# A minibinder against a PqqD family protein

The target was a PqqD family protein from an unclassified Paenibacillus, possibly a single domain of the full protein.

Target sequence: MNYTIDSNVIYVEMDGQSILLNMESSQYYALDQVGTFIWNLMKDGRTLNEMEQEILLAYDITEQQVKNDLKIYIDELCRVGIIKDQN

The binder was a 90-residue miniprotein.

Starting design: SKEKFLRFPIYLIVPDDSYEEKSDEIREKKKKIEKVLKDLRKDDGENRKELMVELLFYLGELAYLMFGGNGDDESLEKQFEEAIESVLNQ

Folding the sequences together gives this model.
């Protein structure tokens, strides 16, 4: 499963944190270090399962917590128009 | 091995006055970004690359003001190239 970044979104990363700007809505979003880590995986075209595995390697977190938190994160990015679900 | 965990933060925020009022410098930079956004919406494609470069430059300055960046210019240049290419391919 792949997601694509909405064409109206630009972003910058600094010190492991990010600002995303939706150029159409003029709304800004800030990502902390964890959110930026996941965002970079999405930019690299990782699938949902690959992202779960990378998160489990990088953080002391359960598989169930990763699945739940990643779903919430992706759903919010889709809801606010930052990414589009290719499905 | 991996002993520490940062919880998934609440990291998607809707801009509001409290964030725009952190400092006068942040507020002024957001005003410059909005001006470029207005110009981009009116642009017929002729100046899109230049306007996108300007927009990303201001967004990078905003990130520096908000996050206290370390001045890694090479990383920012790569980010600008990737973001500009992504936007221009729409």
């Amino acid at each position: 499963m792949n997601y694509t970044i909405d064409s109206n979104v630009i972003y910058v990363e600094m010190d492991g944190q990010s600002i995303l700007l939706n150029m159409e809505s003029s709304q800004y979003y800030a990502l902390d270090q964890v959110g930026t880590f996941i965002w970079n995986l999405m930019k690299d075209g990782r699938t949902l399962n690959e992202m779960e595995q990378e998160i489990l390697l990088a953080y002391d977190i359960t598989e169930q917590q990763v699945k739940n938190d990643l779903k919430i994160y992706i759903d919010e990015l889709c809801r606010v128009g930052i990414i589009k679900d290719q499905n | 091995s991996k002993e520490k965990f940062l919880r998934f933060p609440i990291y998607l925020i809707v801009p509001d006055d409290s964030y725009e009022e952190k400092s006068d410098e942040i507020r002024e930079k957001k005003k410059k970004i909005e001006k470029v956004l207005k110009d981009l919406r009116k642009d017929d494609g002729e100046n899109r690359k230049e306007l996108m470069v300007e927009l990303l430059f201001y967004l990078g300055e905003l990130a520096y003001l908000m996050f206290g960046g370390n001045g890694d210019d090479e990383s920012l240049e790569k980010q600008f190239e990737e973001a500009i290419e992504s936007v221009l391919n729409q």

The site covered the target's β-strands, with the nonpolar side chains of Ile10, Val12, Met14, Ile19, Leu21, Tyr28 and Tyr29, and the adjoining Met23 loop. It continued onto a helical region around Val34, Ile55 and Tyr73, bordered by Asp60 and Asp69.

Nothing was measured in a laboratory: all structures were computed, and each effect was judged from the predicted interface. Every variant was compared with its parent, the best design up to that point. Edited residues always belong to the binder.

1. Glu3 to Ala was combined with Leu55 to Phe. Glu3 had only grazed target Asp60, while Leu55, in the binder's second helix, lay against target Ile10, Leu21 and Met23. The predicted hold on the target was much looser, and the parent stayed. No reliable bound structure emerged. A phenyl ring may have been too bulky for the space leucine filled, though the edits were not tested separately.

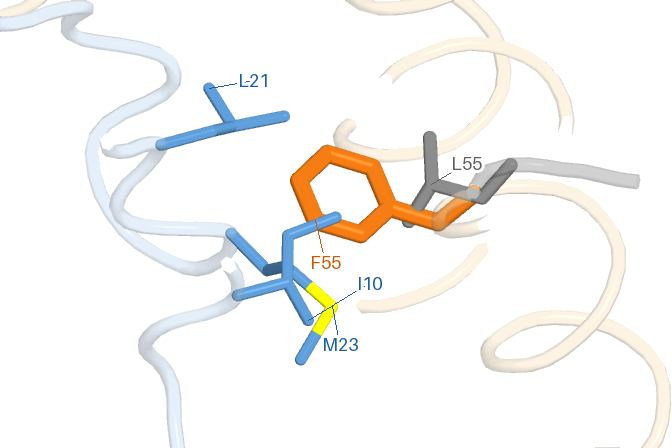
Leu55 to Phe near target Ile10, Leu21 and Met23, with the variant overlaid on the parent's pose, the old side chain gray, the new one orange and target residues blue. Dashes in these pictures mark polar contacts in a single prediction; the text counts only contacts that most of the models share.

2. The edits were Val14 to Leu, Ala63 to Ser and Val87 to Thr. Ala63, in the second helix, rested on target Met14 and Ile19; Val14 brushed target Gln27 and Tyr28, and Val87 brushed target Ile10. The outcome was a loss of predicted binding, and the variant was dropped. Leu14 reached target Tyr29, but Ser63 kept only Ile19 and Thr87 had no stable partner. Placing hydroxyl groups near nonpolar surface may have been the cost.

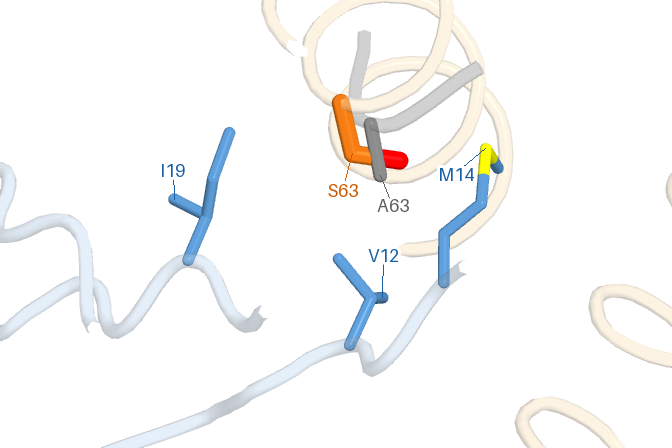
Ala63 to Ser, with target Val12, Met14 and Ile19.

3. Val14 to Ile and Gln79 to Arg accompanied Leu55 to Phe. Val14 and Leu55 sat as before, and Gln79, in the third helix, lay against target Glu13 and hydrogen-bonded to its backbone. Introducing these edits sharply lowered the predicted affinity, so the parent was retained. Again the binder could not be placed reliably. Phe55 was common to both such results, which strengthened the suspicion of crowding without proving it.

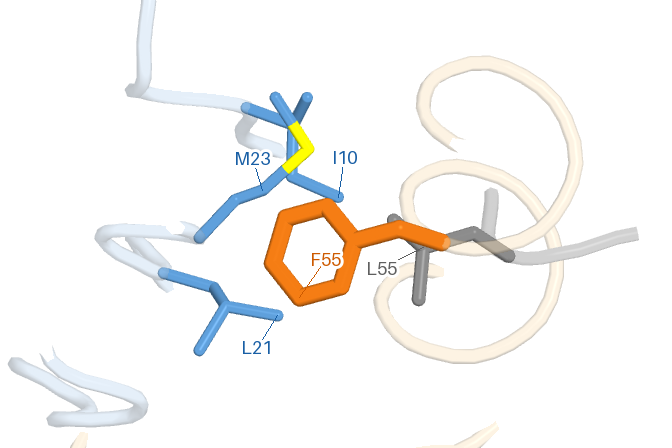
Leu55 to Phe, overlaid on the parent's pose beside target Ile10, Leu21 and Met23.

4. This variant carried Phe8 to Leu, Arg41 to Lys and Ala63 to Met. Phe8, in the N-terminal loop, contacted target Val34, Ile38, Ile55 and Asp69. Arg41, in the first helix, hydrogen-bonded to target Ser26 and the Met23 backbone, and Ala63 met target Met14 and Ile19. For predicted binding, the set was detrimental and was discarded. Leu8 lost its footing, and Lys41 bonded only to the target's Glu24 backbone. Met63 spread over target Val12, Glu13, Met14, Ser18 and Ile19, but this wider contact apparently did not offset the losses, and may itself have displaced neighbors.

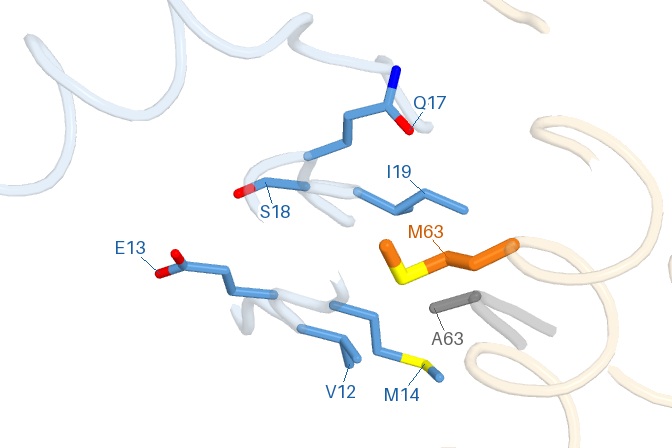
Ala63 to Met, with target Val12, Glu13, Met14, Gln17, Ser18 and Ile19.

5. Phe5 to Ala was paired with Lys30 to Phe. Phe5, in the N-terminal loop, leaned on target Asp60 and Ile61, and Lys30, in the first helix, on target Tyr28. The modelled hold became tighter, and this variant became the parent. Phe30 stayed on Tyr28, plausibly a better match for an aromatic ring. Ala5 made no lasting contact, but binder Leu6 gained target Ile61, and binder Ile10 gained target Tyr29 and Leu31. Removing the ring at position 5 may have let this segment reseat, although neither edit could be credited alone.

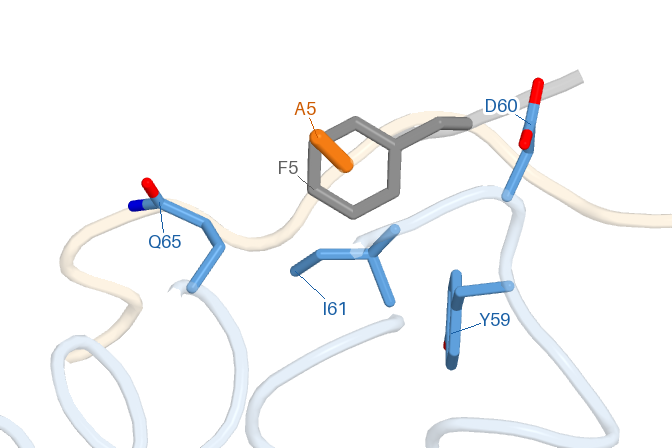
Phe5 to Ala, with target Tyr59, Asp60, Ile61 and Gln65.

6. Two loop residues were changed, Lys2 to Val and Asn70 to Lys. Lys2 lay against target Asp60, and Asn70 by now only skimmed target Asp15. The outcome was no real change in predicted binding, and the parent stood. Val2 still met Asp60, and Lys70 remained marginal to Asp15. A positive charge near these acidic residues seemed to matter little, perhaps because they were exposed to solvent.

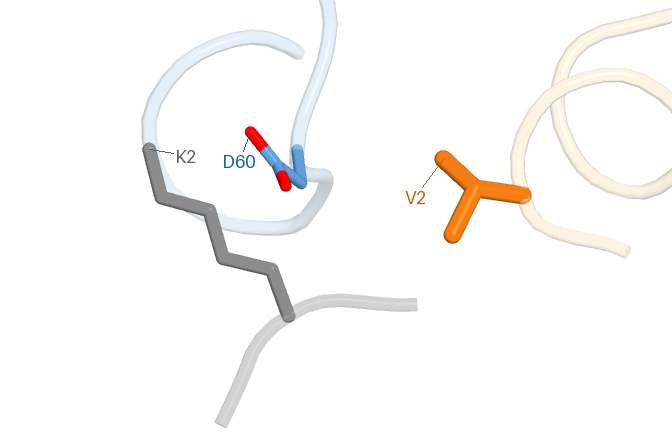
Lys2 to Val beside target Asp60, with the parent overlaid on the variant's pose.

7. The edits were Arg41 to Gln, Leu59 to Phe and Asn70 to Thr. Arg41 held its hydrogen bonds to target Met23 and Ser26, and Asn70 skimmed target Asp15. Leu59, in the second helix, covered target Ile10, Tyr11, Val12, Ile19, Leu21 and Tyr28. Introducing the edits left the predicted affinity about level, and they were not kept. Phe59 preserved the leucine's contacts and added target Leu20, while Gln41 lost the hydrogen bonds and Thr70 had no regular partner. The broad patch apparently accepted a nonpolar ring, though gains and losses may have cancelled.

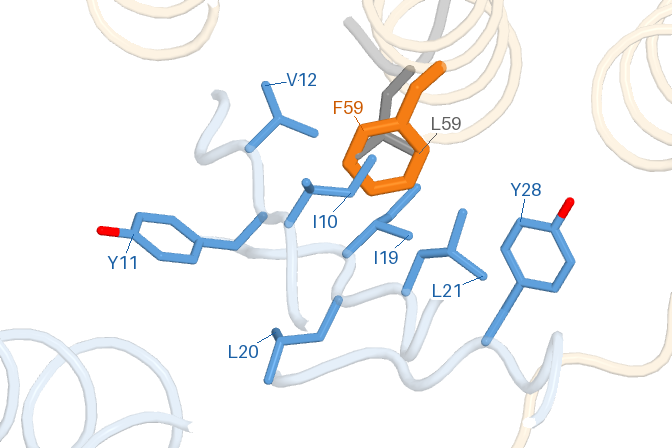
Leu59 to Phe, with target Ile10, Tyr11, Val12, Ile19, Leu20, Leu21 and Tyr28.

8. Tyr11 to Gln came with Phe30 to Ile and Gln79 to His. Tyr11, in the binder's short strand, shared a backbone hydrogen bond with target Ala30. Phe30 rested on target Tyr28, and Gln79 on target Val12 and Glu13, bonding to the latter's backbone. For predicted binding, the combination was neutral, and the parent remained. Gln11 and Ile30 made only faint contact, and His79 kept just Val12. New contacts from binder Ala63 and Ser75 to target Met14 may have compensated.

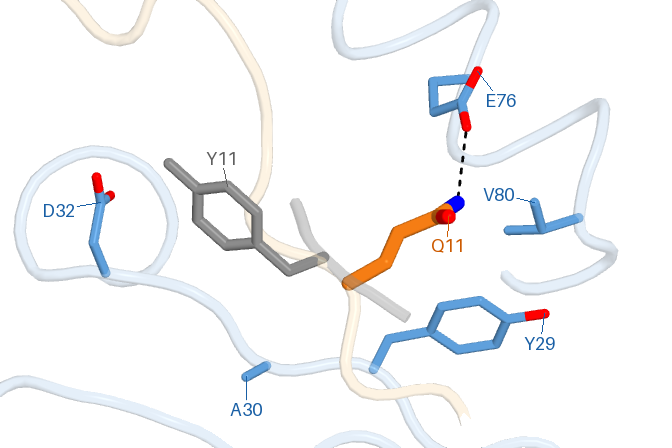
Tyr11 to Gln, with target Tyr29, Ala30, Asp32, Glu76 and Val80.

9. This variant combined Phe8 to Tyr, Pro9 to Gly and Tyr11 to Glu. In this parent, Phe8 touched target Ile72. Pro9 lay against target Gly35 and Tyr73 and made a backbone hydrogen bond with target Asp32, as Tyr11 did with target Ala30. The modelled hold was neither tighter nor looser, so nothing was carried forward. Tyr8 merely brushed Asp32, but Gly9 and Glu11 kept both backbone bonds. Main-chain pairing can survive very different side chains, which may explain the tolerance.

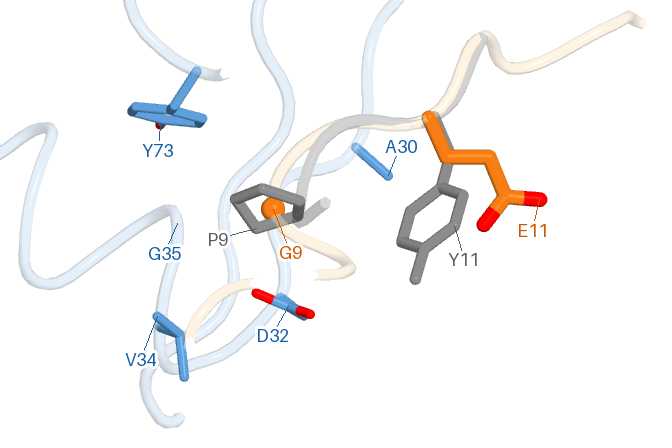
Pro9 to Gly and Tyr11 to Glu, with target Ala30, Asp32, Val34, Gly35 and Tyr73.

10. Each helix received an edit: Glu34 to Ser, Leu56 to Ala and Leu76 to Phe. Glu34 had no consistent partner in this parent, Leu56 touched target Ile10, and Leu76 touched target Met14. The outcome was a gain in predicted binding, and the variant became the parent. None of the new side chains held a stable target contact. Binder Ala63 and Gln79 picked up target Met14 and binder Val87 reached target Ile10, while other contacts lapsed. The helices may have resettled, but the contacts offered no clear explanation.

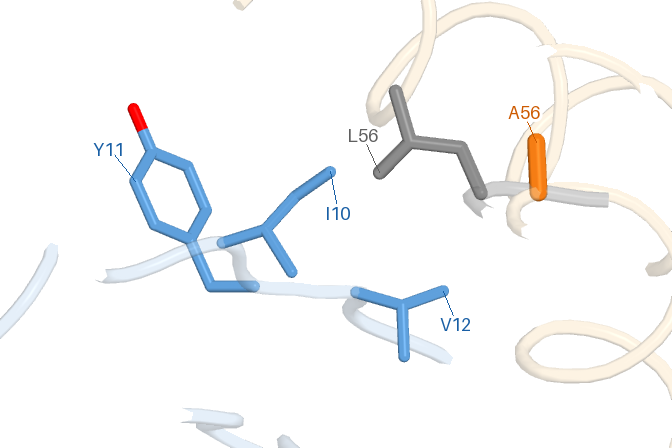
Leu56 to Ala, with target Ile10, Tyr11 and Val12.

11. The edits were Glu3 to Asn, Tyr11 to Arg and Phe80 to Ile. Glu3 grazed target Asp60, Tyr11 lay against target Ala30 and paired with its backbone, and Phe80 grazed target Met14. Introducing them raised the predicted affinity, and this variant replaced the parent. Asn3 formed a backbone hydrogen bond with Asp60, Arg11 preserved the Ala30 contacts, and Ile80 made none that persisted. Binder Met52 and Leu55 regained target Met23 and Ile10, respectively. Removing a negative charge near Asp60 and adding a positive one near target Asp32 may have helped, though Arg11 showed no salt bridge and no edit was isolated.

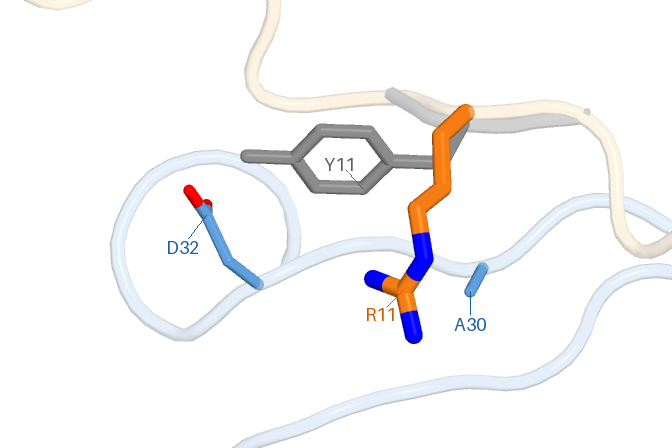
Tyr11 to Arg, with target Ala30 and Asp32.

12. Lys2 to Leu was joined by Leu12 to Ile and Ile13 to Trp. Lys2 lay along target Ala58, Tyr59 and Asp60, and Leu12 on target Tyr29. Ile13 contacted target Ile19, Tyr28, Tyr29 and Ala30, with a backbone bond to Tyr28. For predicted binding, the edits were neutral and were not adopted. Leu2 disengaged, Ile12 added target Glu76, and Trp13 kept only Tyr29. The backbone bonds from binder Asn3 and Pro9 also disappeared. The contacts did not explain why so many losses cost so little.

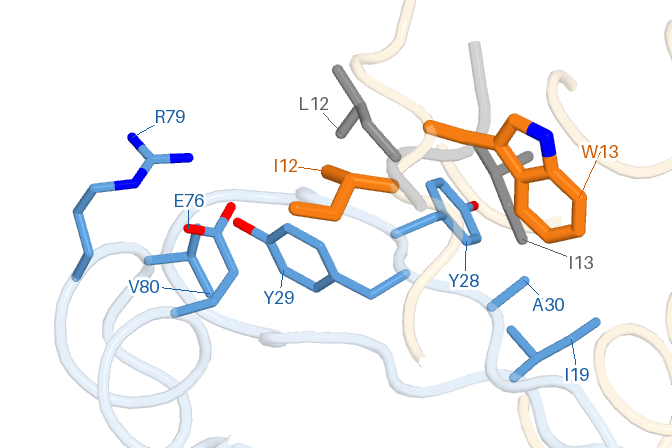
Ile13 to Trp and Leu12 to Ile, with target Ile19, Tyr28, Tyr29, Ala30, Glu76, Arg79 and Val80.

13. This variant carried Leu12 to Ile, Ile33 to Val and Leu59 to His. Leu12 rested on target Tyr29, Ile33 on target Tyr28, and Leu59 now on target Ile10 and Val12. The predicted hold was far looser, and the parent was kept. Ile12 and Val33 retained their partners. His59 added hydrogen bonds to target Tyr28 and the Ile19 backbone, while binder Pro9 lost its bond to target Asp32. Since Ile12 had already appeared in a neutral variant, His59 was the likeliest cause: its bonds may not have repaid the burial of a polar ring in a nonpolar patch.

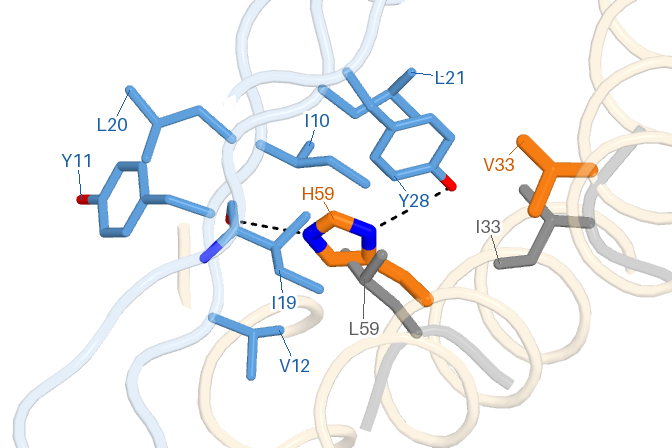
Leu59 to His and Ile33 to Val, with target Ile10, Tyr11, Val12, Ile19, Leu20, Leu21 and Tyr28.

14. The edits were Lys4 to Tyr, Tyr64 to Met and Phe67 to Lys. Lys4 brushed target Tyr59 and Ile61. Late in the second helix, Tyr64 lay on target Met14, and Phe67 covered target Gln17, Ser18 and Ile19. The outcome was a large loss of predicted binding, and the variant was set aside. No dependable complex was modelled. Stripping both aromatic rings from this region, and putting a charge near Ile19, was a plausible cause, though Tyr4 could have contributed.

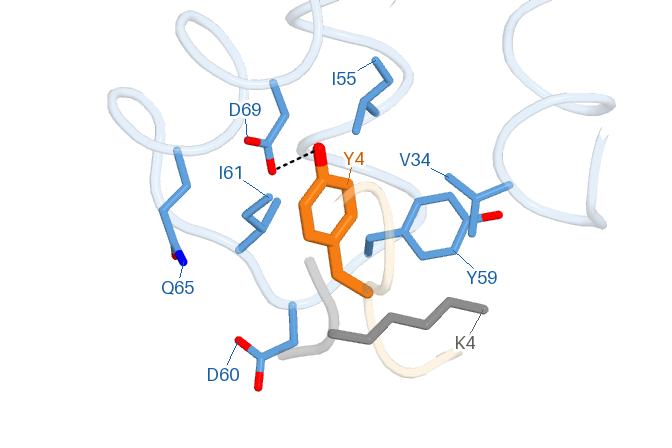
Lys4 to Tyr, with target Val34, Ile55, Tyr59, Asp60, Ile61, Gln65 and Asp69.

15. Ala5 to Phe was combined with Leu37 to Tyr and Ala63 to Ser. Ala5 had no stable partner; Leu37, in the first helix, fitted against target Leu21, Met23 and Ser26; and Ala63 met target Met14 and Ile19. Introducing these edits greatly lowered the predicted affinity, leaving the parent in place. The binding arrangement was unresolved. Tyr37 may have overfilled its niche, but Phe5 undid part of an earlier improvement and Ser63 had featured in an earlier loss, so all were suspect.

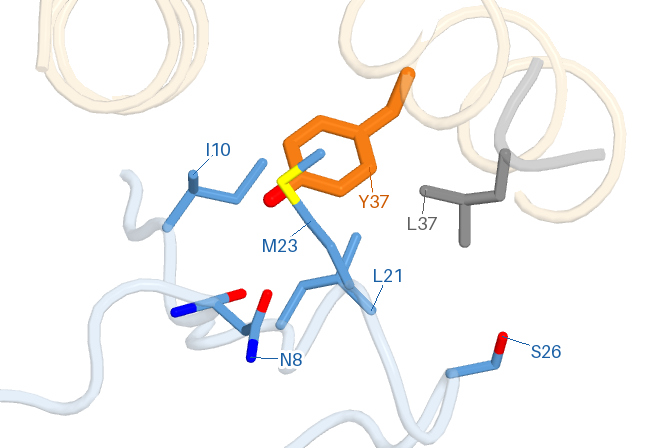
Leu37 to Tyr, overlaid on the parent's pose beside target Asn8, Ile10, Leu21, Met23 and Ser26.

16. The edits were Lys4 to Ile, Leu6 to Ile and Leu59 to Tyr. Lys4 brushed target Tyr59 and Ile61, Leu6 sat among target Val34, Ile55, Ile61 and Asp69, and Leu59 lay on target Ile10 and Val12. For predicted binding, the set was strongly detrimental and was not retained. No trustworthy structure resulted. Tyr59 in the binder may, like histidine and unlike phenylalanine, have buried a polar group. The β-branched Ile6 may also have fitted poorly, and both variants replacing Lys4 had fared badly.

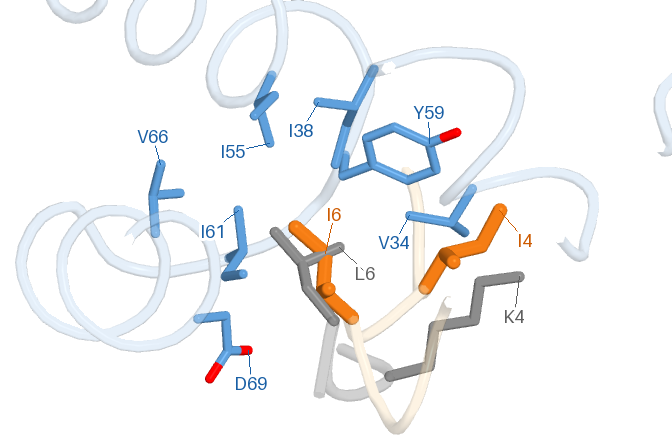
Leu6 to Ile and Lys4 to Ile, with target Val34, Ile38, Ile55, Tyr59, Ile61, Val66 and Asp69.

The best design was variant 11, which carried Glu3 to Asn, Phe5 to Ala, Tyr11 to Arg, Lys30 to Phe, Glu34 to Ser, Leu56 to Ala, Leu76 to Phe and Phe80 to Ile. It was predicted to bind far better than the starting design, with a confidently modelled interface.

Final design: SKNKALRFPIRLIVPDDSYEEKSDEIREKFKKISKVLKDLRKDDGENRKELMVELAFYLGELAYLMFGGNGDDESFEKQIEEAIESVLNQ

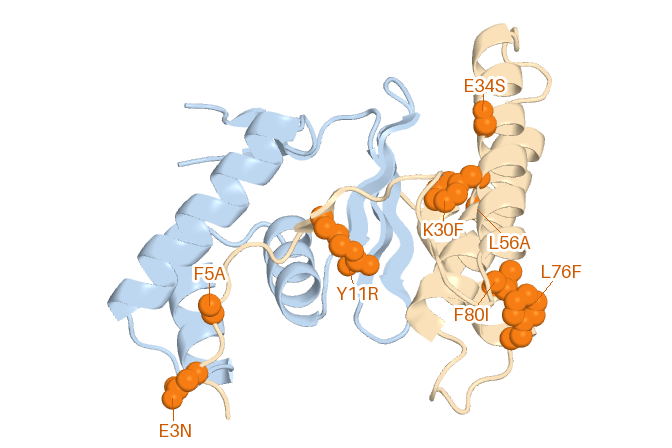
The final complex, with the target pale blue, the binder pale orange and side chains that differ from the start as orange spheres.

The predictions favored a binder that covered the target's strands with fitted nonpolar side chains, although edits always came in groups and single-position preferences remained inferences. Binder Leu37, Met52 and Leu55 surrounded target Met23, and Leu59 lay on target Ile10 and Val12. Binder Phe30, Ile33 and Leu62 met target Tyr28, while a small Ala63 and the aromatic Tyr64 and Phe67 covered the target from Met14 to Ile19. Binder Arg41 supplied hydrogen bonds at the rim, but appeared replaceable.

The predictions also favored an extended N-terminal segment, with backbone bonds from binder positions 3, 9, 11 and 13 to target Asp60, Asp32, Ala30 and Tyr28, respectively. Binder Leu6 lodged among the target's helices and binder Ile10 against target Tyr29, Leu31 and Tyr73. The best design had a small residue at position 5 and arginine at the otherwise tolerant position 11.

The changes to avoid, going by the variants predicted to bind worse, were aromatic bulk at binder positions 37 and 55, polar rings at 59, serine or methionine at 63, loss of the rings at 64 and 67, and replacement of Lys4 or Leu6.